User: The target is the probable cell division protein WhiA from Bacillota: MSFSSQTKGELARVVPTKKCCMLAEITGFLRVAGSLRLVGGGKFTIVASTENPAIARHYKTLIREYFGSNAGIEVGNSQVPGKARGSYRYRYSLVIRPDEKSLQILRETGMILIKEGNDFLSDGIYQPIIRNKCCKKAYLRGLFLGVGTMSDPRKSYHLEFVLNSSQVAQDLKRLIGSFVDLSAGLIERGEEHVVYMKRAEYISDMLGIMGANEAMLEFENIRIGRGLRREVNRISNCDNANVDRTLSAAEQQIKYIELIDAKLGLDNLDPVLRETAQLRLELPGASLTDIGEALRPPIKKPGVSKRFAKLKEIAESLDK

The starting minibinder is: MDRLERMLEKAKKSGKYSEEQIEEIYEIAKAHGEKFAIEIFVQLIKNGKPGSLSESKVKYILS

Structure prediction before any mutation:
């Protein structure tokens, strides 16, 4: 099972607790996976398709809970291009007929709006749906479940949304950019508009934002393993001593201190923090207790830990 | 005069659209307004063959 499919499986098990988040997630999914079927009398059936049956069941449940609408699920298949006869791709379609509130759904999700007394088909992201931070997260989850993909992080760092609307793509890029220290690229490939991320820290943050906590932890484990392997190759003098949490914490502290030195200069730190930073650089393998005993005046482990937390905070404020 | 009526008369004369399709657009205009019906008809022309509106052709309207 691919990392992308595994992530979508986890996201399909996220249960929104607030009505506004249910609506936002439904809206995001329908915006990119939904279509209209003309059924006579000026009425529409909404059809939303996915290759993942768990996603179809998830949205059937959300639509029932929020709208009281009982969407049908239709199963279809098609010949897989370039494959032998009998190789089929299954698609699962949610079908929301007029008698299951299709028009109400189109209006509440903002797909049909009123302008100058007339109905019109909206484009882009309906901004009232994503007013609150929690709804922004739910909307992103809906978009990803509809059209999102990820590369295997063991091979490369890539997350993308492939969209048919320039306006949705531009609005999505802006939506992603509304989160602190997060951004996405946008490129056009013919009629496709691709919103993408290639930085590991951005992809990790996106997974957490959408609620894929297990996928985020797995992504971080893979990322740390790749980084650790690189660090070990550079640290030729590391002995058989356990490279445990103390050394890993120390390595992170050294990284923070080196960033501070590069961007601010250690001489510009408060003297107490400067002494602590200098000692960590001089004693990269020392415990917090050892560092506390080396400080003047000496302090105990909780005090040392507090100083390193402050150094981390300063480094994080400089890493923008 | 009526922009929708002129468009639908041209569409009818083209022979590319069934009477059922033309009537469906009038029904949409009655339910949602003439301007909306024009939008739907433009999407039908852009994305579809006469006589059917496939899932791929309708997806653009929502996205």

Where do they meet?

Expert: Every structure and binding outcome here is computed, not measured. The binder's second and third helices set I28, H32, F36 and I40 against a largely hydrophobic target surface around L38, F44 and L121. Binder E24 and E27 meet the target's glycine turn, G40 to G42, while the binder's tail reaches target L36 and M111. Each round tests a mutation against the parent, the best design so far.

User: How does I28N change binding?

Expert: It erodes predicted binding, so I28 stays. This second-helix isoleucine rests against target L38, G42 and F44, whereas asparagine yields no reliable pose. A polar amide probably suits that greasy patch poorly.

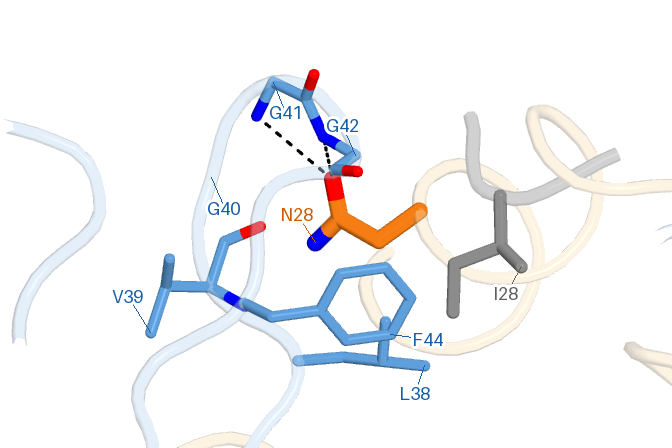
I28N near target L38, G42 and F44, with the old side chain gray, the new one orange and target residues blue. In every panel, a dashed line is a polar contact in that particular model; the text follows the consensus of the predictions, so the two can differ.

User: Give me a call on H32K: keep, cut, or indifferent?

Expert: Cut; modelled binding worsens sharply. H32, in the second helix, contacts target F44 and L103 and hydrogen-bonds to target D119 and the G42 backbone. The lysine variant cannot be placed with confidence. A flexible, charged chain apparently cannot replace a ring that combines packing with directional bonds.

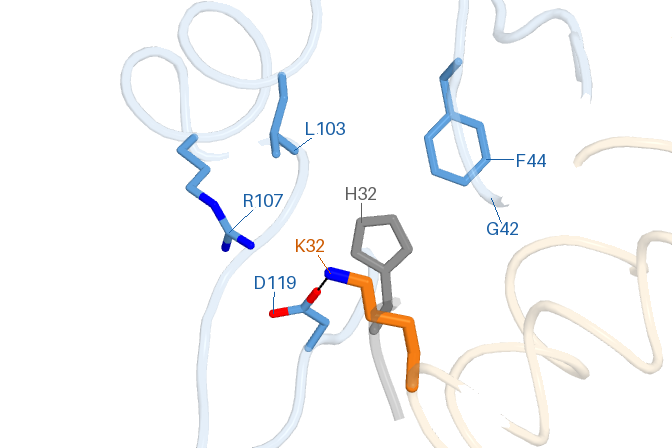
H32K beside target G42, F44, L103, R107 and D119.

User: Would E27N disrupt binding?

Expert: No, it enhances predicted binding and joins the parent. This second-helix position still touches target G41 but gives up its hydrogen bond there. As the binder shifts, its E24 bonds to the target's G41 and G42 backbone, and its I61 meets target R37. The shorter, neutral side chain may let the helix settle better against the turn.

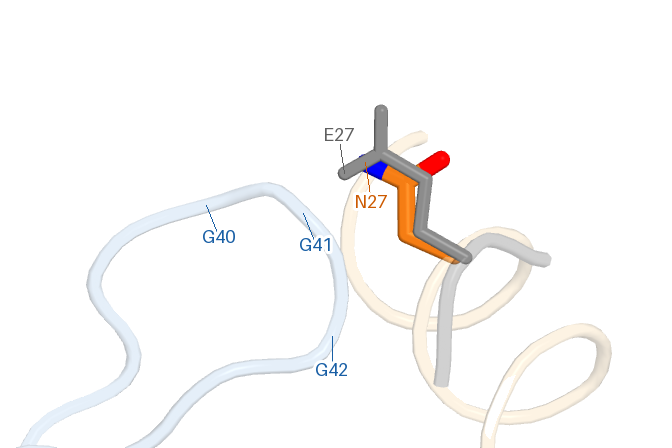
E27N beside target G40, G41 and G42.

User: Compared with the parent, does V58I improve binding?

Expert: No, predicted binding declines, so V58 stays. In the tail loop, valine only grazes target L36. Isoleucine packs against it, but the binder moves and its E39 loses target F120. The extra bulk may cost more elsewhere than it gains locally.

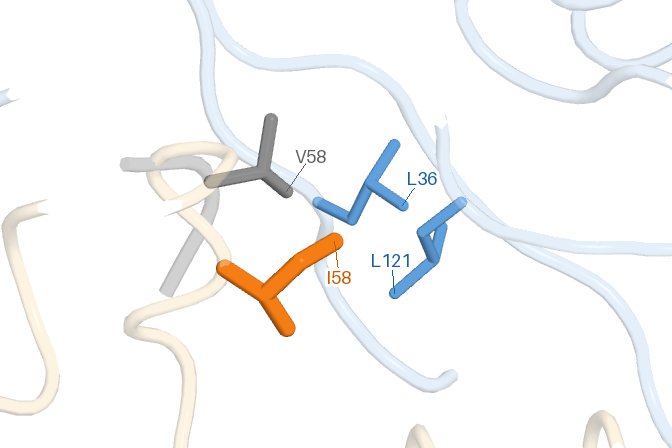
V58I near target L36 and L121, with the old binder laid onto the new pose.

User: What does Y60R do to binding?

Expert: It greatly weakens modelled binding and is dropped. The tail's tyrosine just brushes target L38, and arginine finds no lasting partner. The pose changes and binder I61 leaves target R37, but these contacts hardly explain so large a decline.

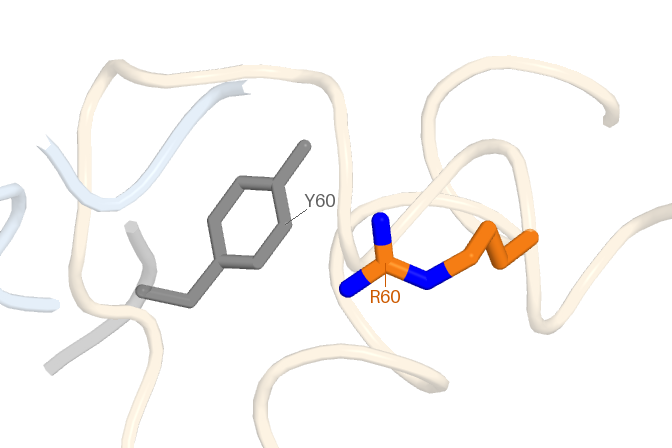
Y60R with the old binder laid onto the new pose and no target residue close enough to draw.

User: Keep or cut I28Y?

Expert: Cut; predicted binding is far worse. Isoleucine's packing against target L38 and F44 gives way to an uncertain pose. Since asparagine also fares poorly, this position seems to need both hydrophobicity and modest size.

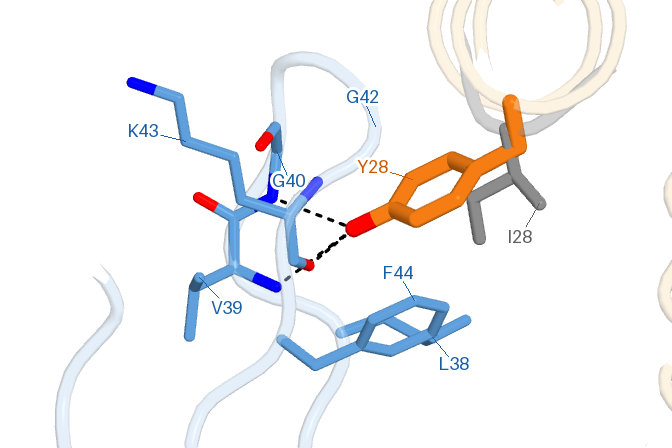
I28Y among target L38, G40, G42 and F44.

User: Would E24L disrupt binding?

Expert: Yes, computed binding suffers, so E24 stays. From the second helix, glutamate touches target L38 and G40 and bonds to the G41 and G42 backbone. Leucine contacts target L38 and V39, but its side chain cannot accept hydrogen bonds, which probably explains the loss.

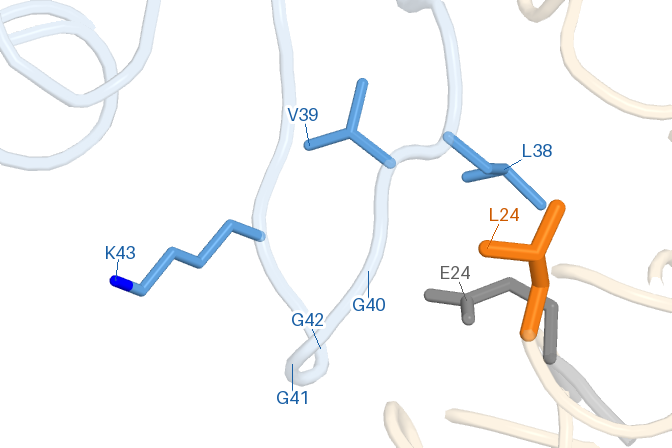
E24L alongside target L38 through K43.

User: Does E55L improve on the parent?

Expert: Yes, predicted binding improves, and this becomes the parent. The loop glutamate scarcely reaches target N164. In a shifted pose, leucine nestles against target G34, L36 and M111, while its backbone bonds to target R31 and G34. Binder G51 and L53 also form backbone hydrogen bonds with target L38 and L36, respectively. Binder H32 trades target F44 for L103, and binder I61 loses target R37. Leucine plausibly anchors the tail so that it can pair with the target's strand.

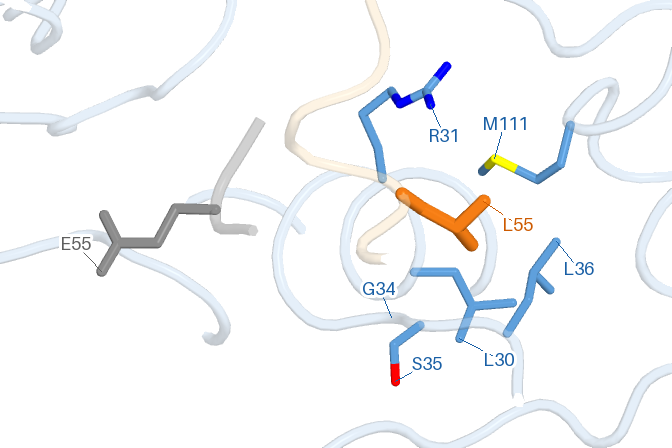
E55L near target R31, G34, L36 and M111, with the old binder laid onto the new pose.

User: How does L55I change binding?

Expert: It erodes modelled binding, so L55 stays. Isoleucine still touches target G34 and M111 but loses L36 and the bonds to R31 and G34. The binder repositions, gaining contacts that include a backbone bond from its K59 to target L36, while its G51 unpairs from target L38. Branching next to the backbone may fit this site less well.

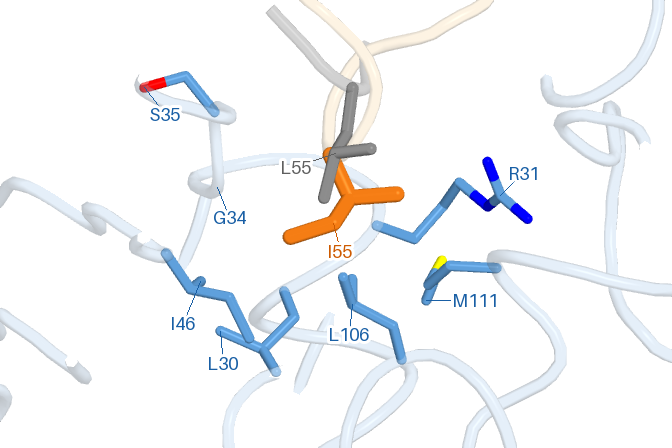
L55I near target R31, G34, S35 and M111.

User: What is the call on K57E?

Expert: Cut; predicted binding falls steeply. Either loop residue touches target N164. Elsewhere, binder E24 loses a bond to target G40, and binder I28 and Y60 lose target G42 and F120, respectively. Charge reversal may matter, but the local contact does not explain the result.

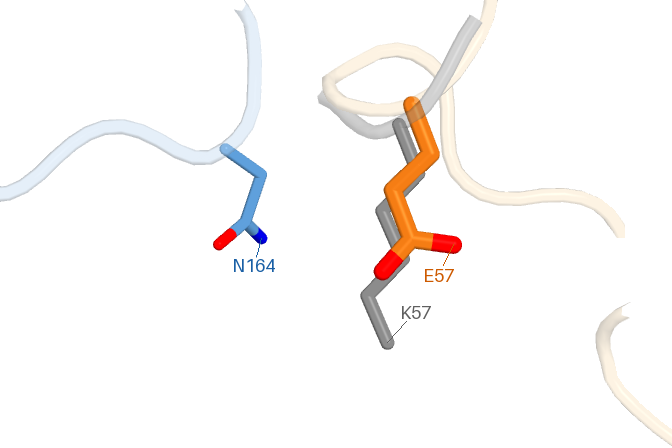
K57E beside target N164.

User: Would L55R disrupt binding?

Expert: Yes, binding is predicted to weaken, and the parent stands. Arginine keeps no stable contact where leucine holds target G34, L36 and M111. In the altered pose, binder H32 and I40 gain packing, but binder G51 loses its bond to target L38. A charged side chain seems unable to serve as this anchor.

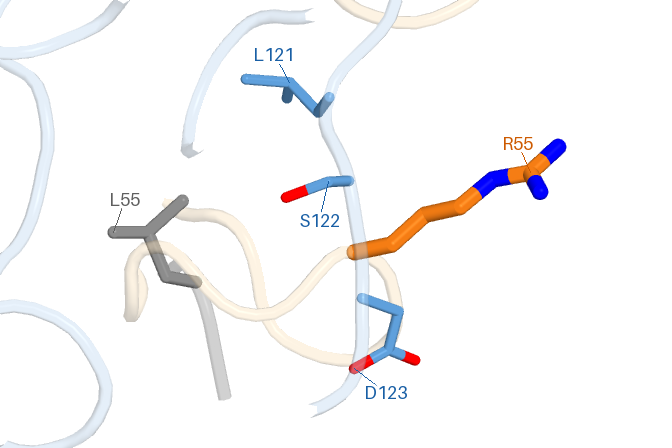
L55R near target L121, S122 and D123, with the old binder laid onto the new pose.

User: Does the A31N version bind better than the parent?

Expert: No, computed binding declines, so A31 stays. This second-helix alanine lightly touches target G42. Asparagine packs there and bonds to the target's G41 and G42 backbone, but binder E24 loses its bond to target G40. The new bonds may not repay the cost of burying an amide and disturbing a neighbour.

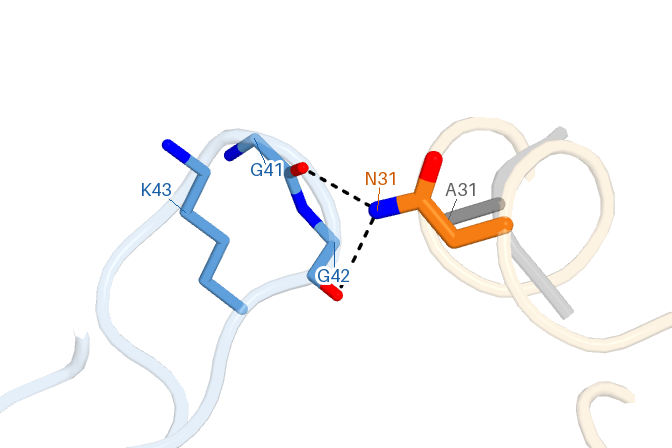
A31N beside target G41, G42 and K43.

User: What effect does L53F have?

Expert: It boosts predicted binding and is carried forward. In the binder's short strand, leucine offers only a backbone bond to target L36. Phenylalanine keeps that bond and lies against target L36 and L121. Binder I40 and L44 gain target L38, and binder S52 gains target R37, although binder E39 loses packing with target L121. The larger ring probably fills hydrophobic space that leucine leaves open.

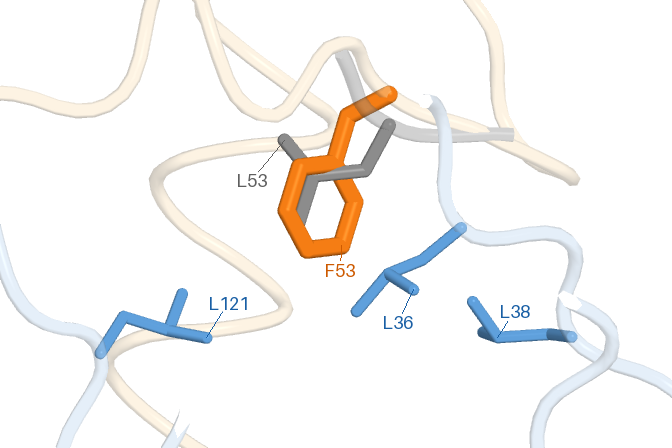
L53F among target L36, L38 and L121.

User: And S52E: keep, cut, or indifferent?

Expert: Indifferent; modelled binding is about flat, so S52 stays. The strand's serine already contacts target R37. Glutamate adds a salt bridge to it and touches target S35, while binder E39 swaps packing from target F120 to L121. The bridge may gain little because both charges must shed water.

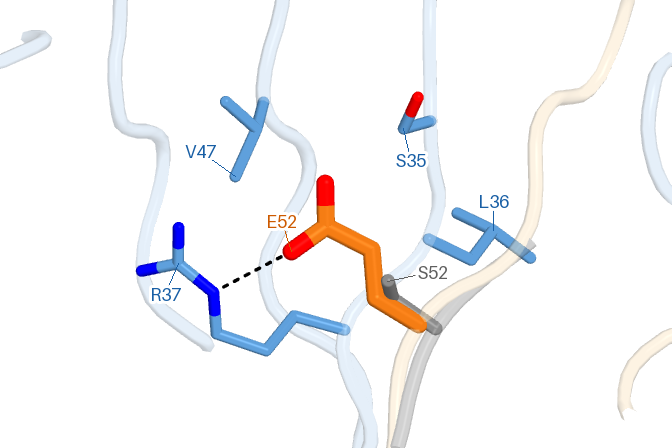
S52E near target S35, L36, R37 and V47.

User: Which design is best overall?

Expert: The one carrying E27N, L53F and E55L, predicted to bind far better than the start: MDRLERMLEKAKKSGKYSEEQIEEIYNIAKAHGEKFAIEIFVQLIKNGKPGSFSLSKVKYILS

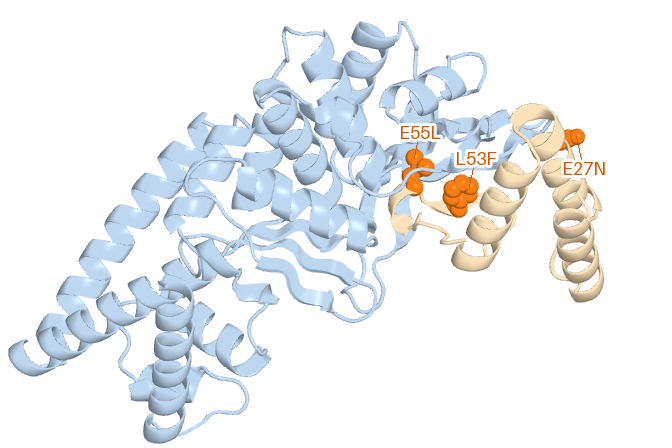
The final complex, with the target pale blue, the binder pale orange and side chains differing from the start as orange spheres.

User: What does this target want from a binder?

Expert: The predictions favor compact, hydrophobic I28 against target L38 and F44, with the binder's H32 ring bridging target G42 and D119. Binder F36 and I40 cover target F44 and L121, though neither is varied here. At the glycine turn, they favor hydrogen-bonding E24, neutral N27 and small A31 on the binder. Along the target's G34 to L38 strand, they favor backbone pairing supported by the binder's aromatic F53 and aliphatic L55.

They disfavor asparagine or tyrosine at binder position 28, lysine at 32, and charge or branching next to the backbone at 55. In the tail, they prefer K57, V58 and Y60 to the replacements tried. Added contacts seem to help only when the surrounding interface accommodates them.